A nanobody against a HalOD1 domain from Halostella

A glycine, the one residue with no side chain, lay in a strand of the target, where its backbone formed a hydrogen bond with the backbone of a nanobody. Beside that strand, helical leucines made a nonpolar patch. The target was a HalOD1 output domain-containing protein from Halostella, possibly a single domain of it, and the binder was a nanobody (VHH) of 112 residues. All structures and outcomes here were computed rather than measured, so every effect on binding is a prediction.

Target sequence: MNCLQSPNETADGDDLVVRIAERVAEADGVDPMALPPLAEVLDADLLERLLDSADTSVSVGFEYHGHTVVVCGEGEIQLK

Starting nanobody: EVQLVESGGGLVQAGGSLRLSCVASGIDISSSPKAWYRQPPGNERDWVATIIQNMMVYADSVKGRFTVSRDNAKNTLYLQMNSLEPEDTATYYCWDGETEIWGQGTLVTVSS

The predicted pose of the binder on its target:
């Protein structure tokens, strides 16, 4: 599993939430508006704090709409 | 009284898998956070993984190979370890972040 990321797309938590929803919607072939809100699944502020407080040496996983989502410290999103 | 009891350690060959269990008494495993640490022989105790709320956080050295989870009905924390390497040899400890209690540890030995 490679959590490599191109440059500084950090500090914008709203962008991360949108990107997660878009990736899952694309994988399911649905409109992002058809997904349950991410806030019903996890504490997005906690997610951002975990990623911001750590260097690039951690990853955070959670379940969303039938996918295992993994987010790296550099903001890369992987679906399993 | 509050206790964490690990089990599931043993001898396994490189590339193999083990699942560790940590049974909690006197506290709910569902309360956050809970973590796994490991202490390689002759070294300091290192953080491995944490489960907090519904998120799972992993050290870089184990991501993609280890999975932390819990079963609230059994009051048990798990660590599924796949693709084991000799460098994973350690005593593995369960830790509760609210009480700061440690378990006694379970030894994992990975042979080449």
């Amino acid at each position: 599993m490679n959590c490599l990321q191109s440059p500084n797309e950090t500090a914008d938590g709203d962008d991360l939430v949108v990107r997660i929803a878009e990736r899952v919607a694309e994988a399911d072939g649905v409109d992002p508006m058809a997904l349950p809100p991410l806030a019903e699944v996890l504490d997005a502020d906690l997610l951002e704090r975990l990623l911001d407080s750590a260097d690039t040496s951690v990853s955070v996983g959670f379940e969303y709409h039938g996918h295992t989502v993994v987010v790296c410290g550099e903001g890369e999103i992987q679906l399993k | 009284e509050v206790q964490l009891v690990e089990s599931g350690g043993g001898l396994v060959q490189a590339g193999g898998s083990l699942r560790l269990s940590c049974v909690a008494s006197g506290i709910d495993i569902s309360s956050s956070p809970k973590a796994w640490y490991r202490q390689p022989p002759g070294n300091e105790r290192d953080w491995v993984a944490t489960i907090i709320q519904n998120m799972m956080v992993y050290a870089d050295s184990v991501k993609g190979r280890f999975t932390v989870s819990r079963d609230n009905a059994k009051n048990t924390l798990y660590l599924q370890m796949n693709s084991l390497e000799p460098e994973d040899t350690a005593t593995y400890y369960c830790w509760d972040g609210e009480t700061e209690i440690w378990g006694q540890g379970t030894l994992v030995t990975v042979s080449s």

Residues are numbered sequentially along each chain, without an antibody numbering scheme. The starting nanobody met the target mainly through CDR2. Its Met56, Tyr58 and framework Asp60 paired backbone to backbone with target Gly61, Ser59 and Ser57, respectively. Binder Ile52, Gln53, Met55 and Val57 lay against the nonpolar patch, while Asn54 reached target Val41 and Leu42. From the framework, Trp47 touched target Val58 and Lys63 touched target Cys3. A script chose the mutations, and each was made on the best design so far and compared with it.

The first step, Tyr58→Trp, raised predicted affinity and was carried forward. The binder's CDR2 tyrosine had offered only its backbone hydrogen bond to target Ser59. Tryptophan preserved that bond and also lay against target Ser59, Val60 and Gly61. A glycine leaves the surface of a strand uncovered, and the broad indole ring probably suited that open space.

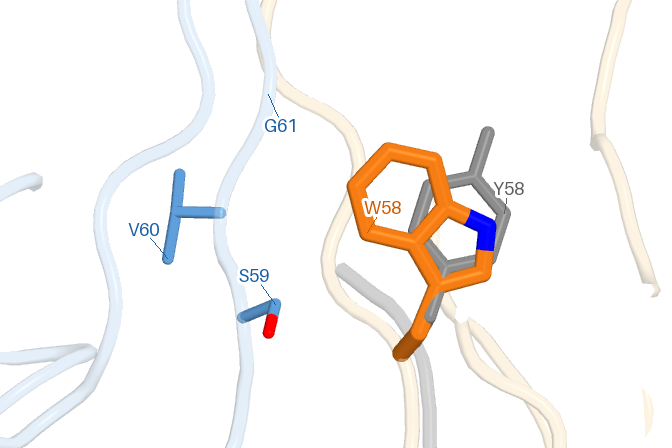
Tyr58→Trp beside target Ser59, Val60 and Gly61, with the old side chain in gray, the new one in orange and target residues in blue. Throughout, dashed lines are the polar contacts of just the one model drawn; the text counts only contacts that most of the models share.

With Val57→Ile, the modelled interaction got weaker, and valine stayed. In the best design so far, this CDR2 valine sat against target Leu50, Val58 and Val60, bridging helix and strand. Isoleucine kept the contacts with Leu50 and Val60 but lost Val58. Both side chains are nonpolar and branched, so the added carbon may have disturbed a close fit.

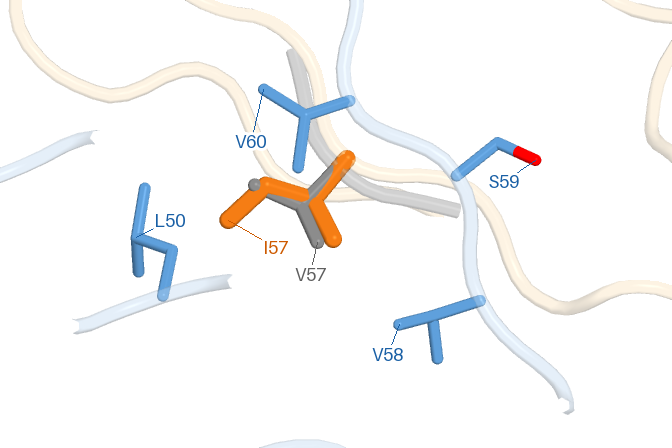
Val57→Ile with target Leu50, Val58, Ser59 and Val60.

Predicted affinity fell sharply with Ile52→Phe, which was discarded. The binder's isoleucine had rested on target Leu46, whereas the variant could not be placed on the target with confidence. A rigid aromatic ring may have been too bulky beside the helix, although there was no dependable structure to show this.

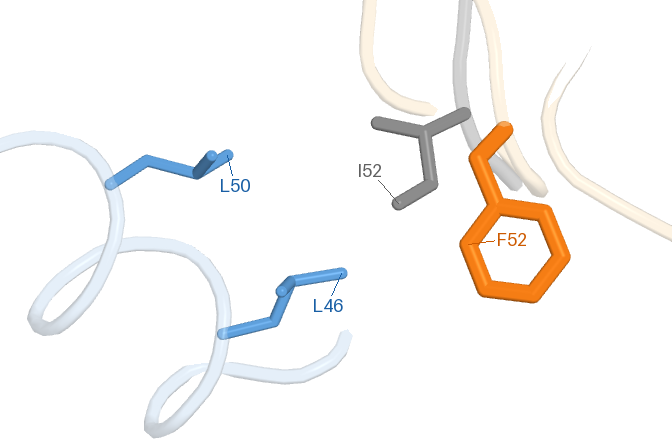
Ile52→Phe near target Leu46 and Leu50.

The Trp58→Val variant was predicted to bind worse, so tryptophan remained. Valine still made the backbone hydrogen bond to target Ser59 but gave up the packing along Ser59, Val60 and Gly61. Although valine is generally comfortable in a strand, it seemed too short to cover this surface.

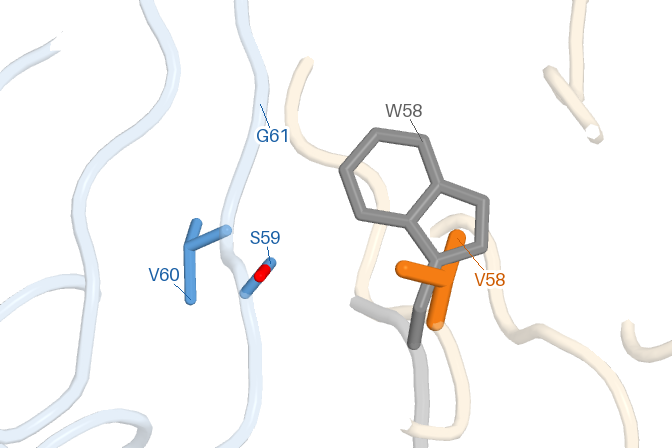
Trp58→Val alongside target Ser59, Val60 and Gly61.

Gln53→Leu weakened the modelled interaction and was set aside. The CDR2 glutamine had leaned on target Leu46, which the new leucine only grazed, and neighbouring binder Asn54 lost its contact with target Leu42. Leucine branches earlier than glutamine, and its shape may have mattered more here than its greater hydrophobicity.

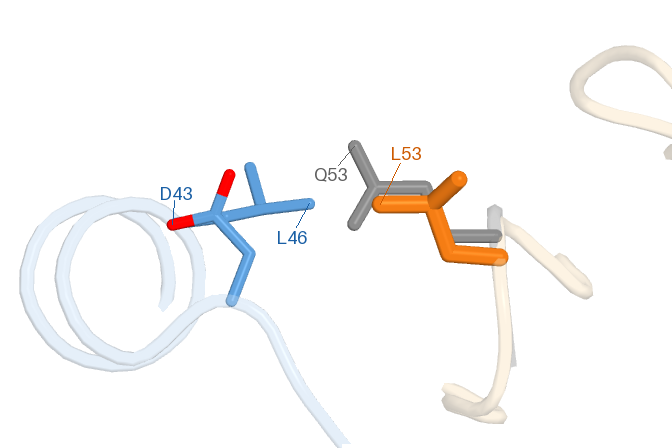
Gln53→Leu with target Asp43 and Leu46.

Val57→Gln brought a large fall in predicted affinity and was dropped. The binder's valine had fitted against target Leu50, Val58 and Val60, but with glutamine no reliable arrangement of the complex emerged. A likely reason was the cost of putting a longer side chain with a polar amide among groups that offer it no hydrogen bonds.

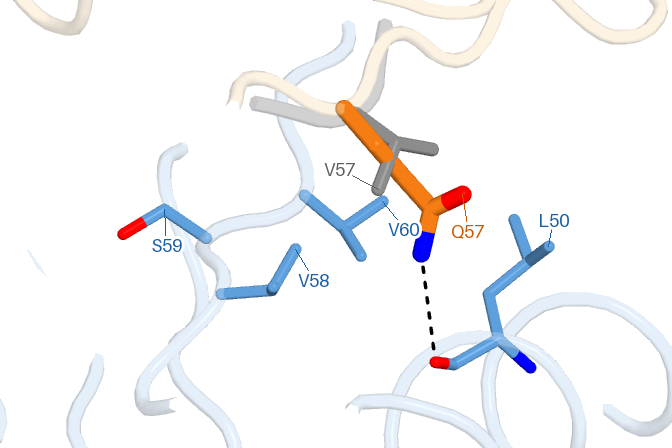
Val57→Gln beside target Leu50, Val58, Ser59 and Val60.

After Met56→Arg, the modelled interaction got stronger, and arginine joined Trp58 in the best design so far. This CDR2 position kept its backbone hydrogen bond with target Gly61 and gained a salt bridge to Glu63, farther along the same strand. Arginine is long and flexible like methionine but ends in a positive charge, which probably accounted for the gain.

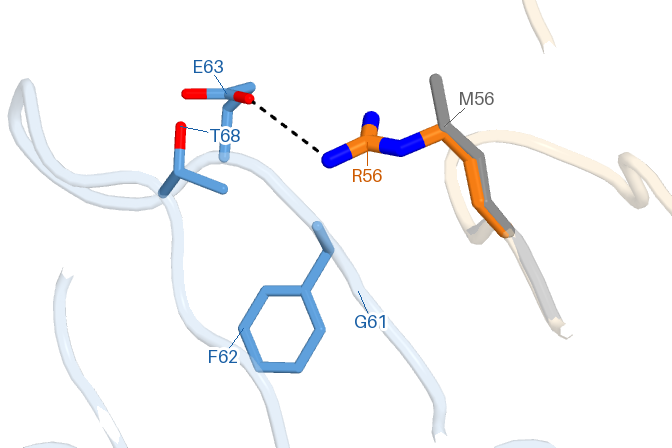
Met56→Arg with target Gly61, Phe62, Glu63 and Thr68.

Trp58→Val was then tried on the design carrying Arg56, where it was predicted to bind far worse and was rejected. The binder's tryptophan by now reached target Val70 as well as Ser59, Val60 and Gly61. With valine, the nanobody's placement became uncertain. The charge at position 56 apparently could not stand in for the packing of the ring.

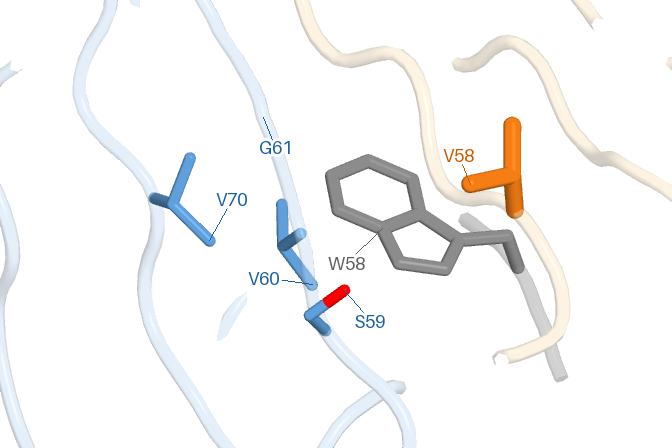
Trp58→Val near target Ser59, Val60, Gly61 and Val70.

Val57→Phe made the modelled interaction much weaker and was not kept. The ring touched target Leu50, Val58 and Val60, just as valine had, but its neighbours changed. Binder Ile52 lost target Leu46, and binder Met55 lost target Leu50 and Phe62 while picking up Leu42. The larger side chain seemed to find room at the expense of the surrounding packing.

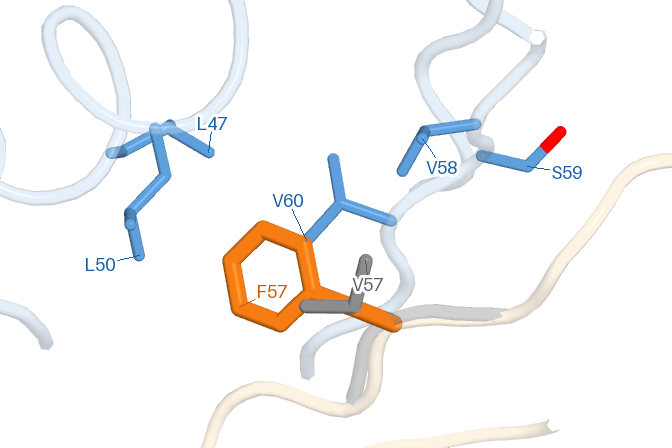
Val57→Phe with target Leu47, Leu50, Val58, Ser59 and Val60.

Predicted affinity rose with Ala59→Gly, and the mutation was carried forward. The CDR2 alanine had only brushed target Ser57, and glycine made similarly faint contact with target Ser57 and Val58. These contacts did not explain the gain. Glycine's greater backbone freedom may have let the adjoining residues settle against the target strand.

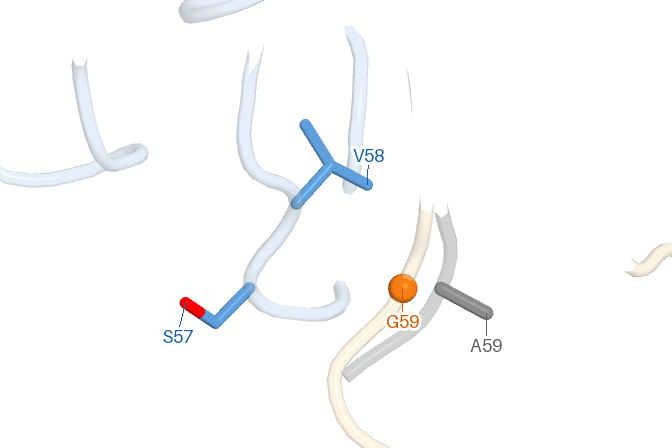
Ala59→Gly beside target Ser57 and Val58.

The next step, Met55→Asn, lowered predicted affinity steeply, and methionine was retained. This binder residue had nestled between Leu46, Leu47 and Leu50 of the target helix and Val60 and Phe62 of the strand. The variant yielded no trustworthy model of the complex. Shorter and polar, asparagine presumably could neither fill that oily space nor make up for the water it would have to shed.

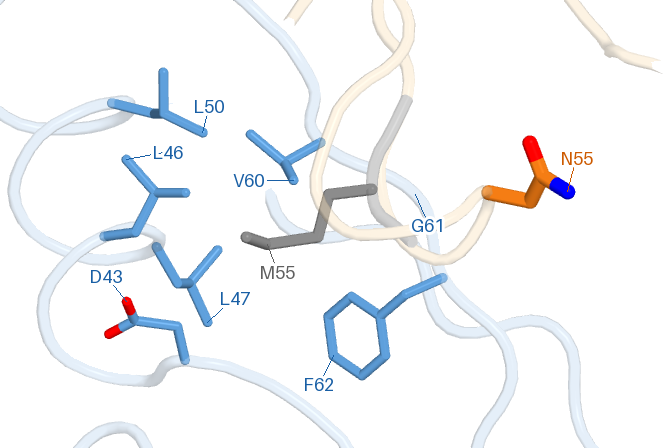
Met55→Asn, with the variant laid onto the earlier design's pose, among target Asp43, Leu46, Leu47, Leu50, Val60, Gly61 and Phe62.

Ile29→Val, in CDR1, left predicted affinity about the same, and the design kept its isoleucine. Neither residue made lasting contact with the target, so removing one carbon probably had little bearing on the interface.

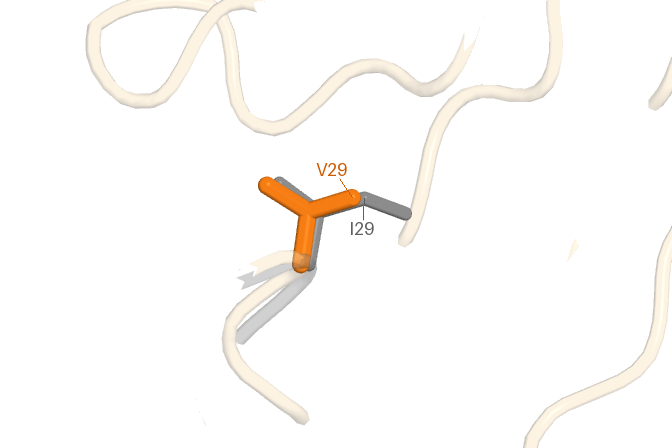
Ile29→Val, with no target residue close enough to be drawn.

With Gly97→Ser, in CDR3, the modelled interaction was essentially unchanged, and glycine stayed. This position had no consistent contact with the target before or after, so the added hydroxyl apparently found no partner there.

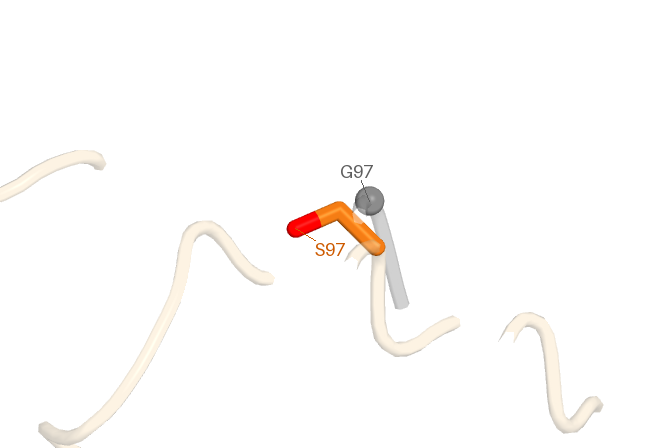
Gly97→Ser, with no target residue near enough to appear.

The Asn54→Lys variant was predicted to bind about equally well and was not adopted. Lysine, like asparagine, formed a hydrogen bond from CDR2 to the backbone of target Val41. Binder Met55 gained a contact with target Leu42, to no evident benefit. The position seemed able to accept extra length and charge with that hydrogen bond intact.

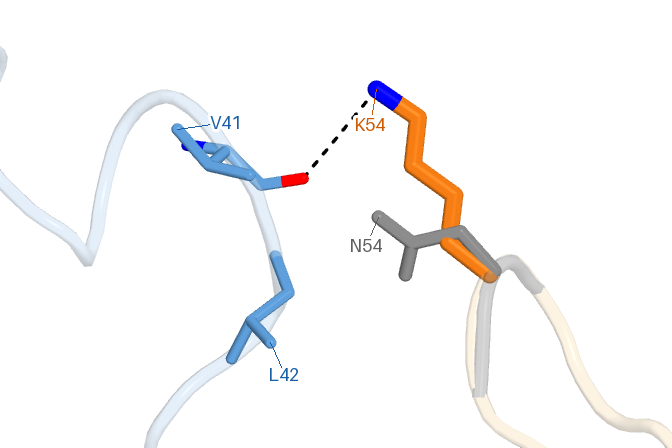
Asn54→Lys next to target Val41 and Leu42.

With Val57→Gly, the nanobody was predicted to bind far worse, and valine again stayed. Where valine had fitted closely against target Leu50, Val58 and Val60, glycine only skimmed those residues and Ser59. Binder Trp47 picked up target Ala54 and binder Met55 picked up target Leu42, but these contacts apparently could not offset the gap left by the missing side chain.

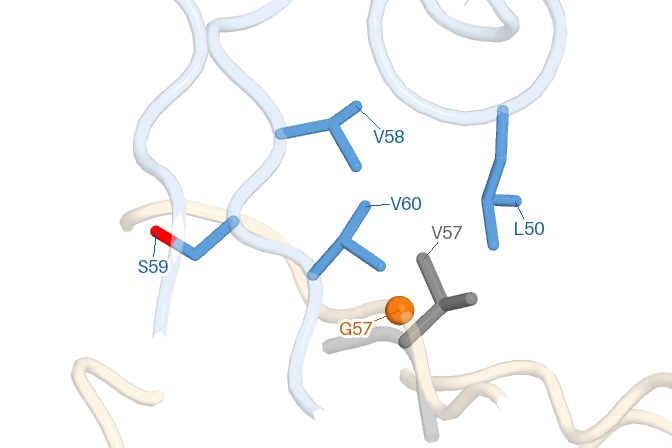
Val57→Gly with target Leu50, Val58, Ser59 and Val60.

Predicted affinity fell with Gln53→Arg, so glutamine remained. Arginine formed a salt bridge with target Asp43 in place of the packing against Leu46, and binder Met55 lost its contact with target Phe62. The charge pair apparently did not repay those losses. As with leucine at this position, a weaker modelled interaction went together with less contact with target Leu46.

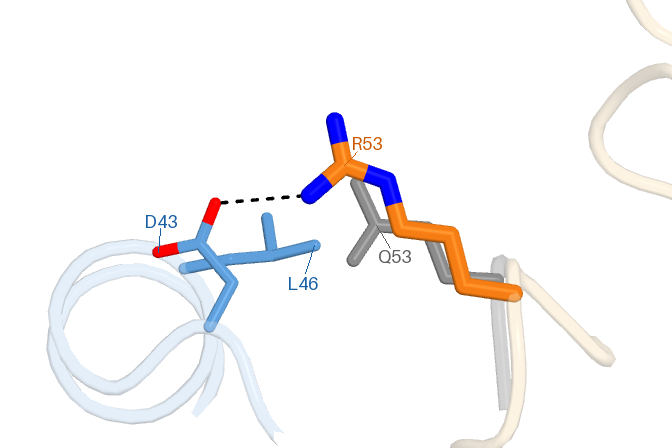
Gln53→Arg beside target Asp43 and Leu46.

Arg56→Thr weakened the modelled interaction, and arginine was retained. Threonine held the backbone hydrogen bond with target Gly61 but, being short and uncharged, lost the salt bridge to Glu63. Methionine had lacked that bridge too, which supported the inference that arginine's advantage lay in its charged tip.

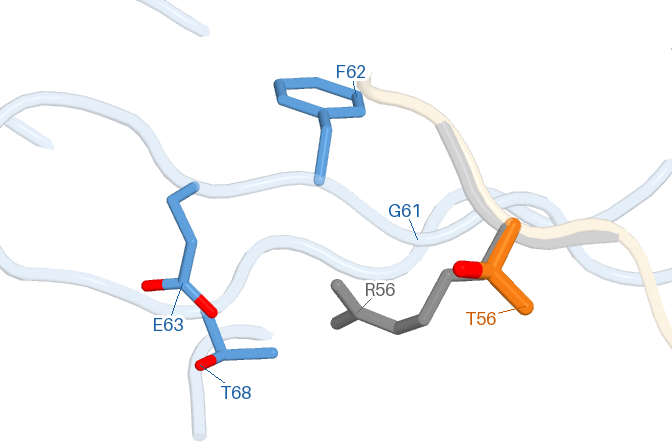
Arg56→Thr with target Gly61, Phe62, Glu63 and Thr68.

The best design overall carried Met56→Arg + Tyr58→Trp + Ala59→Gly. It was predicted to bind far better than the starting nanobody, and its interface was modelled with confidence.

Final nanobody: EVQLVESGGGLVQAGGSLRLSCVASGIDISSSPKAWYRQPPGNERDWVATIIQNMRVWGDSVKGRFTVSRDNAKNTLYLQMNSLEPEDTATYYCWDGETEIWGQGTLVTVSS

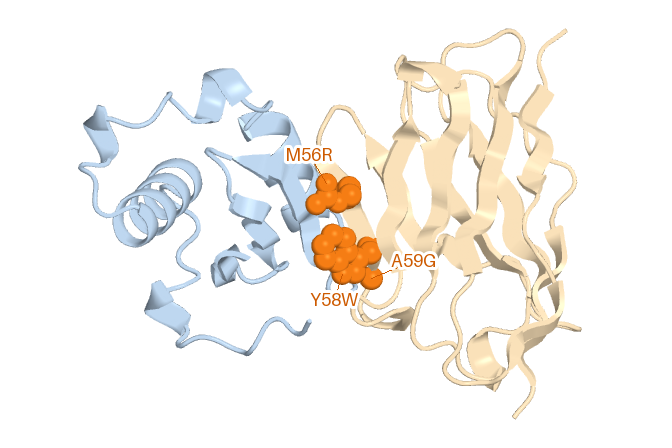
The whole final complex, with the target in pale blue, the binder in pale orange and the side chains that differ from the start as orange spheres.

Against this target, the predictions favored a CDR2 that paired its backbone with target Ser59 and Gly61 and set nonpolar side chains between strand and helix. Binder position 55 suited a long, nonpolar methionine far better than a short, polar asparagine. Position 57 suited the size and shape of valine, since isoleucine did worse and phenylalanine, glutamine and glycine far worse. Along the strand, the models preferred a broad tryptophan ring at binder position 58, an arginine at 56 that reached target Glu63, and, for less clear reasons, glycine at 59. Binder Ile52 and Gln53 did best left against target Leu46, while position 54 accepted asparagine or lysine as a hydrogen-bond partner for target Val41.

The predictions argued against aromatic bulk at binder positions 52 and 57, polar groups in the nonpolar patch, a small side chain at 58, and giving up packing at 53, even for a salt bridge. The mutations tried in CDR1 and CDR3, away from the interface, made little difference to predicted affinity.